A methionine at the very start of the target's chain sits where the two halves of an antibody meet, touched by heavy and light chain alike. Our target is a RanBP2-type domain-containing protein from Glaciecola, and our binder is an antibody Fv. Every structure and effect on binding here is a computed estimate, presumably sensible but never measured.

Here is the target: MQRFFRHHDRFHVYQVKSILDDAGIPCFVKNELVQGAIGEIPPMDSEPEIWLQDSEWQSKAQKILDSFYQEQAAISADNKNDWACAHCGQMNEFQFAICWKCQEPRVKDTGQS

And here is the starting design: VH: QITLKESGPTLVKPTQTLTLTCTFSGFSFSTDGLFISWIRQPPGKALEWLASIYWDDYKSYNPSLKSRLTVTKDTSKNQVVLTMTNMDPVDTATYYCARLYEPVFDYWGQGTLVTVSS VL: DIQMTQSPSSLSTSVGDRVTITCRASQDILDAVAWYQQKPGKAPKLLIYDAKRLQSGVASRFSGSGSGTDFTFTISSLQPEDVATYFCQQFVTDPLTFGQGTKLEIK

This is the structural model for those sequences.
């Protein structure tokens, strides 16, 4: 076995897991179980991890992950930076099109070069 | 109650094939991320991982020994079987089966000493 | 392969003493270390996993610390029942590898 991927965002871990599964890479997720499922409780601060069932898959898995990040970067090219709301000044993560605090839309042509 | 127990011959001649059986109880071998491994300990030396078999029947082997090892399971009998070919006196060791499920090896069998001698 | 090197190889000390055992990995393994106790003629017993986490049912006098390549196992106050061999194991990648062990005895 080999530890391959750890991330605080559970959605992202399962996204990567799905990509590896689609490529036929033998792997499993550690720390996905909730309290009491087997009577052994993982620590509450444990992040989910993807483990390869054999280290022989590491090179292929890494190439797949790298290609995925390259593709995601290309798809998300327009909104890569966190932004300040023009209305209330609140910082928002780049994936939000509307300010979470005041619900005003992102102004995307300001200061563009 | 989770238990594992190794069984098989305790004396093997050089060049013979060793077959060991791990019989387990108290858990289902169908849980994702669960696997059983064979680990040996030569007298007075470090433990050495040999092979693992996963819930989904995936198998992994120590690369230094891969050509000599075969691991299989029979879930209907709650058994995992190790076969090691071409035994040599340096393979004299206590052989353990152990369960891994988050965290690491959490349950071990009592071990069985296998002596390889002519 | 990742080598796990323990120090010391043996230790003789008194009941109530603090015991410290170290383990060094040949490469960065983050926190992927476990510590086991093995009494003579018995199977190993898991004490510590993920470098610092205490296994359920294990006494609180046992602890672990470290990250990267250098790891420490501590018994805060040695008890008579703690006479055993202790060893570390990395579980970041196969082949899974173990330290050579530390034999702990009471004077």

H: and L: mark the antibody's heavy and light chains, numbered sequentially, and target residues carry no prefix. Each variant is built on the best so far, the working design, and compared with it.

We begin with H:W55→R, L:D31→M and L:V92→N, and predicted affinity falls sharply. In the starting design, the tryptophan lies against F28 and Q53, the aspartate pairs with R3 and R6, and the valine's backbone hydrogen-bonds to that of R3. The variant cannot be placed reliably, so we can only suspect the loss of the aromatic ring or the charge.

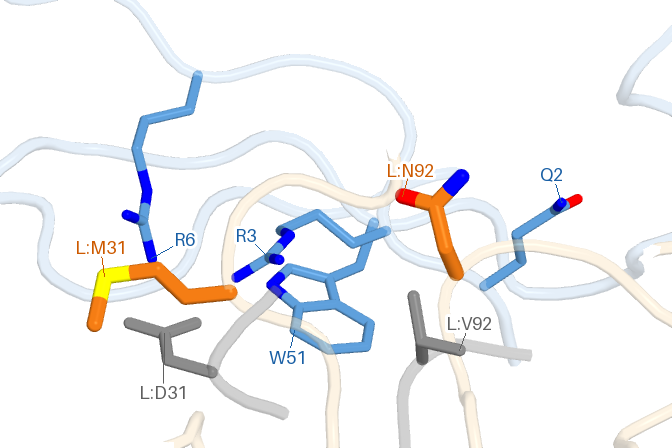
L:V92→N and L:D31→M near Q2, R3, R6 and W51, with old side chains gray, new ones orange and target residues blue. Each close-up shows one of several predicted models, with close polar atoms joined by dashes; the text counts only contacts that most of the models share.

With L:T93→S alone, predicted affinity falls. Either residue touches Q2 from CDR-L3, while elsewhere H:Y101 loses contact with I38. These contacts don't readily explain why one methyl group matters.

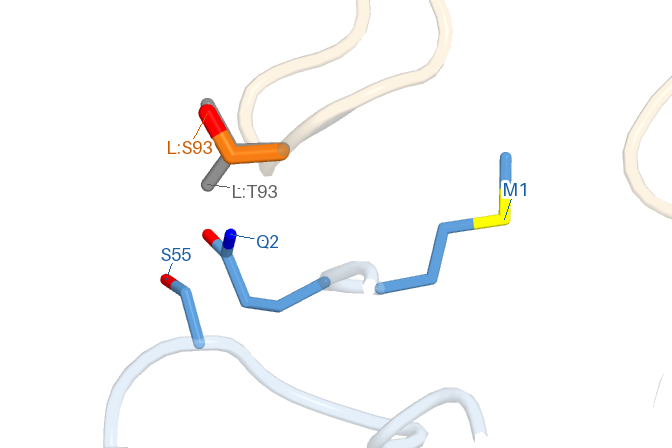
L:T93→S beside M1, Q2 and S55, with the old binder laid onto the new pose.

Combining H:D56→N, H:Y58→I and H:Y107→F brings a steep fall in predicted affinity. In CDR-H2, H:D56 normally hydrogen-bonds to Q53, while H:Y58 covers P26, Q53 and D54 and bonds to E56 and W57. H:Y107 has no stable contact. Isoleucine cannot supply a tyrosine's hydroxyl, a plausible cause, though there is no dependable structure to check.

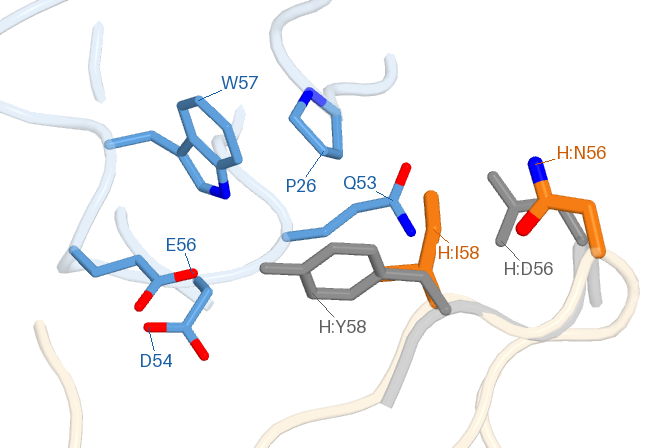
H:Y58→I and H:D56→N among P26, Q53, D54, E56 and W57, with the variant laid onto the earlier pose.

Now take H:W55→V by itself: predicted affinity falls. Valine doesn't reach F28 or Q53, and its neighbour H:Y54 lets go of F28 too. H:D32 and H:F35 pick up contact with F28, but apparently cannot replace the broad indole ring.

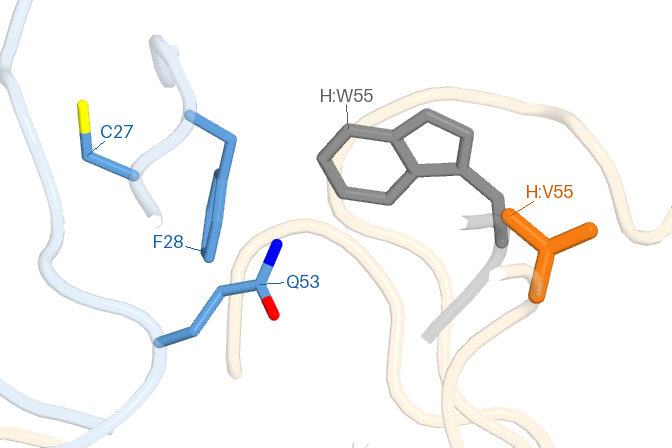
H:W55→V with C27, F28 and Q53.

Next come H:Y54→F, H:E102→Q and L:V92→H, and predicted affinity rises. Phenylalanine stays against F28 and Q53, giving up a hydrogen bond to the Q53 backbone. Glutamine rests on K30 as glutamate did. Histidine loses the backbone bond to R3 and only grazes the target, while I38 trades H:Y101 for H:F27. The contacts offer no clear reason for the gain, and we can't credit any one substitution. All three enter the working design.

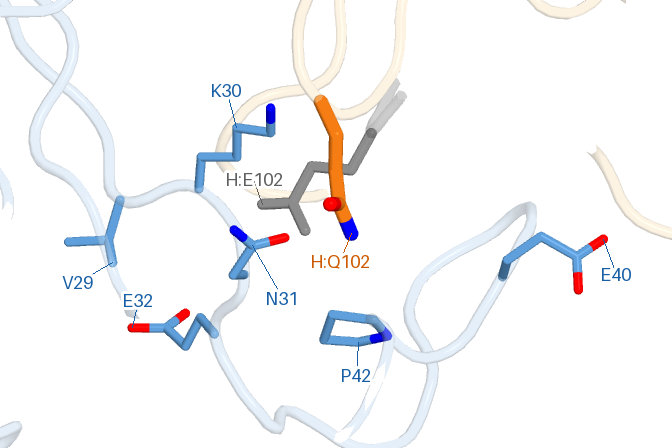
H:E102→Q amid V29, K30, N31, E32, E40 and P42.

The pair H:F54→I and H:L100→F lowers predicted affinity. Isoleucine leaves F28 and merely brushes Q53, whereas the new phenylalanine still meets M1. The bond from H:Y58 to E56 also goes. Losing the ring at H:54 may be the cost, though extra bulk beside M1 could contribute.

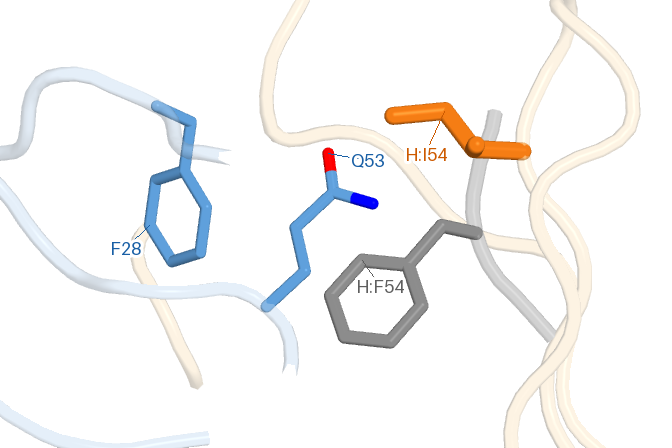
H:F54→I next to F28 and Q53.

With H:P103→R and L:R53→E, predicted affinity plunges. The CDR-H3 proline nestles among M1, F28, K30 and W51, and L:R53 leans on P43 and forms a salt bridge with D45. No trustworthy pose emerges, but both changes look unsuitable: one puts a long cation into a largely nonpolar patch beside a lysine, and the other points an acid at an acid.

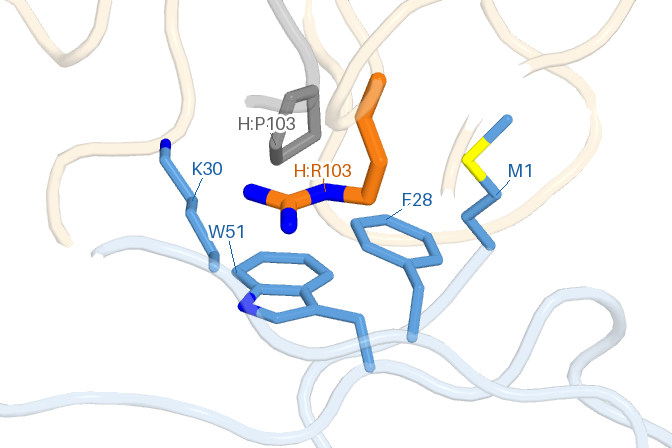
H:P103→R with M1, F28, K30 and W51.

Making H:F27→Y, L:Y49→T and L:H92→V leaves predicted affinity about level. Valine recovers the backbone bond to R3, but H:27 loses I38, the framework position L:49 loses its faint touch on P43, and the salt bridge to D45 disappears. Gains and losses may cancel, and the working design stands.

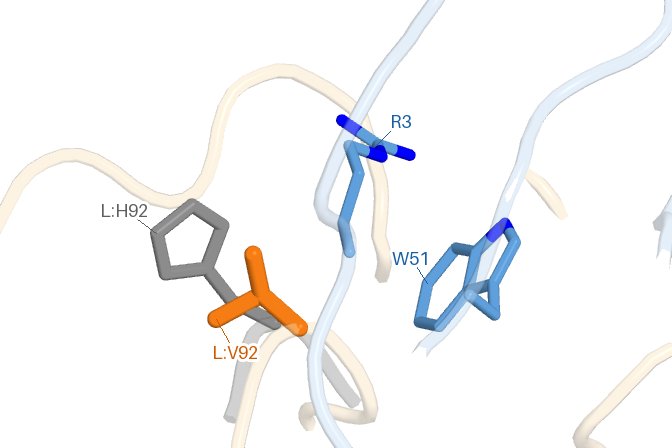
L:H92→V beside R3 and W51.

For H:G26→Y, H:R99→W and L:R53→N, predicted affinity hardly moves. None of the new residues holds a contact, so the H:R99 bond to the I38 backbone goes, along with the L:R53 contacts to P43 and D45. The pose shifts, bringing H:F105 onto I38 and L:D50 into a salt bridge with R3, which perhaps compensates. We carry none of these forward.

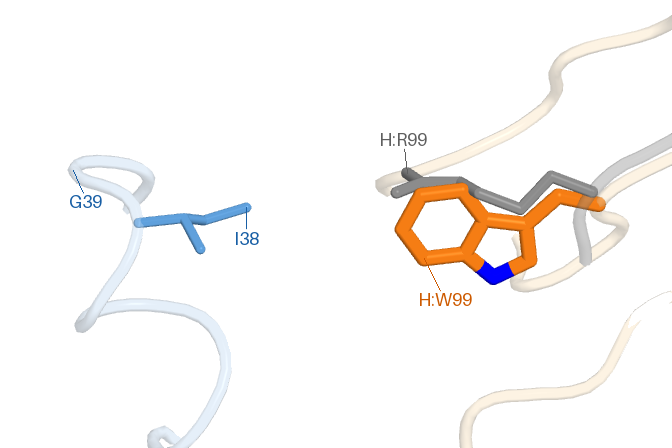
H:R99→W near I38 and G39.

Put in H:L34→W and L:D94→L, and predicted affinity drops a long way. H:L34 only skims I38, but L:D94 ties down M1 and S55 through backbone and side-chain hydrogen bonds. Leucine's side chain can make no such bonds, and tryptophan may crowd CDR-H1. Without a reliable pose, either could be responsible.

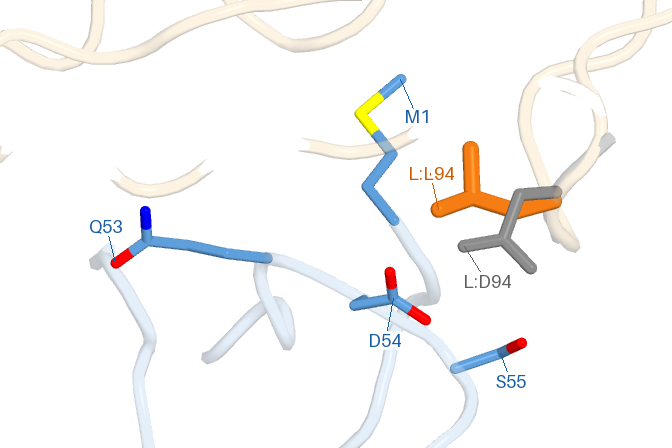
L:D94→L among M1, Q53, D54 and S55, with the variant laid onto the earlier pose.

L:L30→D together with L:F91→Y raises predicted affinity. Where leucine scarcely reached R3, aspartate forms salt bridges with R3 and R6, placing another CDR-L1 acid at this basic strand. Tyrosine lies against W51 just as phenylalanine did, and H:F27 slips off I38. Charge pairing is the likelier explanation, although it isn't tested alone. Both substitutions join the working design.

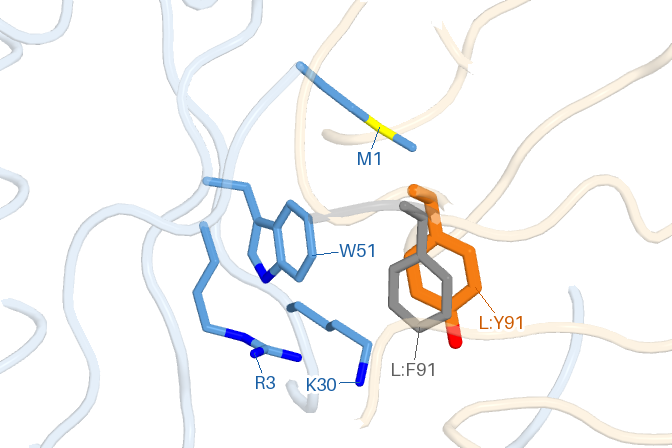
L:F91→Y with M1, R3, K30 and W51.

After H:D106→S and L:H92→S, predicted affinity is essentially unchanged. H:106 has no lasting contact either way, and serine, like histidine, only grazes M1, Q2, R3 and W51. Neither side chain seems to matter much, and neither substitution is kept.

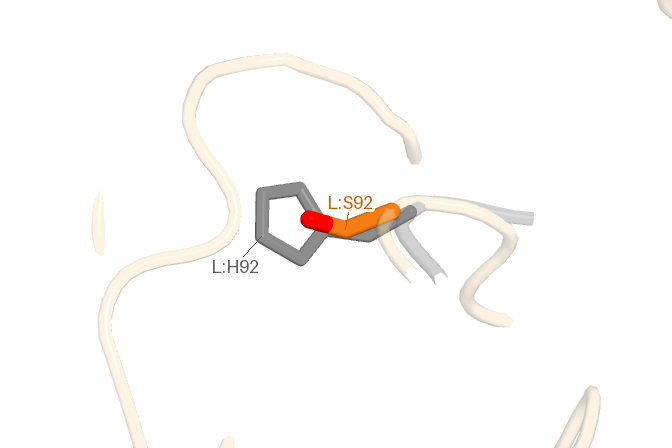
L:H92→S, with no target residue close enough to draw.

The single substitution H:Y101→F holds predicted affinity steady. The ring keeps I38 and adds V34, so the hydroxyl appears dispensable beside these nonpolar residues. The working design retains tyrosine.

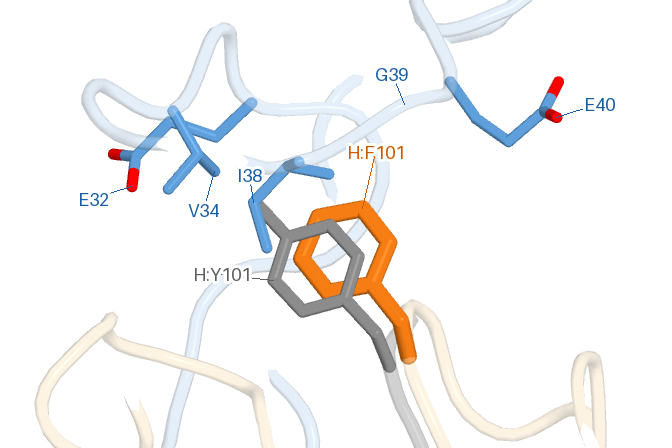
H:Y101→F near E32, V34, I38, G39 and E40.

When we make H:L100→G, predicted affinity rises. Leucine touched M1, glycine has no steady contact, and nothing new appears, so the contacts don't explain this. Perhaps removing the side chain gives M1 room or lets CDR-H3 settle more comfortably. Glycine goes into the working design.

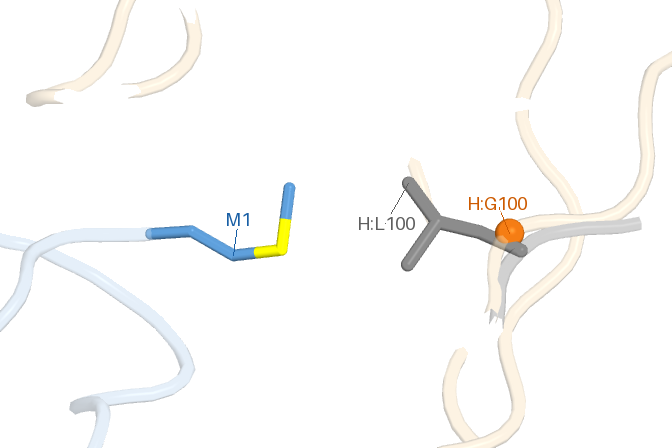
H:L100→G beside M1.

H:Y58→L, L:D30→A and L:D50→S send predicted affinity far down. Leucine still meets P26 and Q53 but loses D54 and the hydrogen bonds to E56 and W57. Alanine gives up the salt bridges to R3 and R6, and serine reduces the one with K30 to a hydrogen bond. New light-chain contacts with M1, R3 and S46 apparently cannot offset these combined losses.

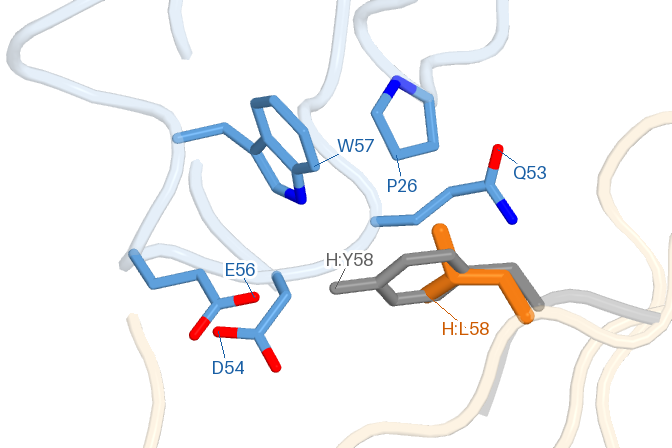
H:Y58→L among P26, Q53, D54, E56 and W57.

With H:Q102→I and L:T93→R, predicted affinity falls heavily. Isoleucine stays on K30 but cannot make glutamine's hydrogen bond to the N31 backbone. Arginine still touches Q2, while next door the bonding between L:D94 and S55 rearranges. The missing bond, or a positive charge brought near R3, could account for the fall.

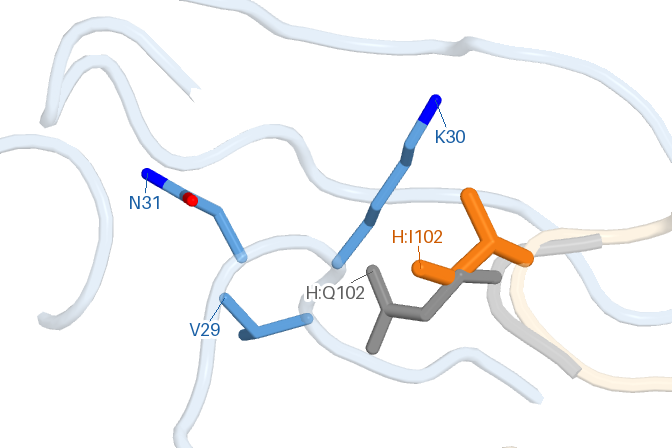
H:Q102→I with V29, K30 and N31.

The best design overall therefore carries H:Y54→F, H:L100→G, H:E102→Q, L:L30→D, L:F91→Y and L:V92→H. Its predicted affinity is far above that of the start, and its interface is modelled with confidence.

Here is its sequence: VH: QITLKESGPTLVKPTQTLTLTCTFSGFSFSTDGLFISWIRQPPGKALEWLASIFWDDYKSYNPSLKSRLTVTKDTSKNQVVLTMTNMDPVDTATYYCARGYQPVFDYWGQGTLVTVSS VL: DIQMTQSPSSLSTSVGDRVTITCRASQDIDDAVAWYQQKPGKAPKLLIYDAKRLQSGVASRFSGSGSGTDFTFTISSLQPEDVATYFCQQYHTDPLTFGQGTKLEIK

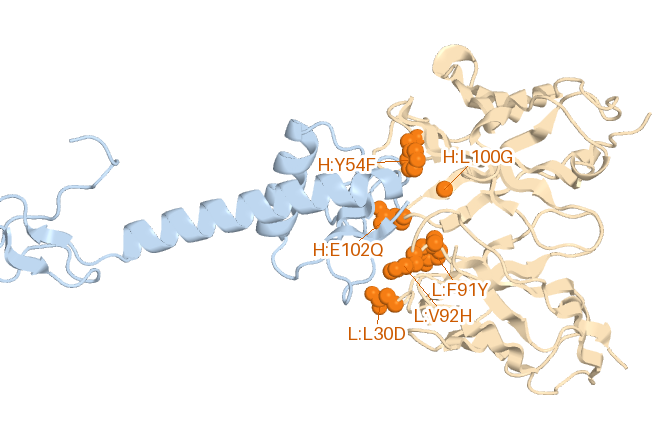
The whole final complex, with the target pale blue, the binder pale orange and side chains that differ from the start as orange spheres.

So what does this target want? The predictions favor a nonpolar cradle for M1, built from H:F35, H:F54, H:P103 and L:L96, with glycine rather than leucine at H:100. Alongside it, they favor L:D94 hydrogen-bonding to M1 and S55, and threonine at L:93 against Q2.

In CDR-H2 they favor aromatic side chains: a ring at H:54, tryptophan at H:55 over F28 and Q53, and tyrosine at H:58 reaching E56 and W57. Another ring, at L:91, meets W51. The target's basic residues are best matched by acids, at L:30 and L:31 for R3 and R6 and at L:50 for K30, with H:Q102 bonding to the nearby backbone. Many of these preferences come from grouped substitutions, so they remain inferences.

There seems to be latitude at L:92 and H:106, and for either tyrosine or phenylalanine at H:101. What the predictions discourage is shrinking the CDR-H2 aromatics, stripping the light chain's interface acids, or bringing arginine in around that first methionine.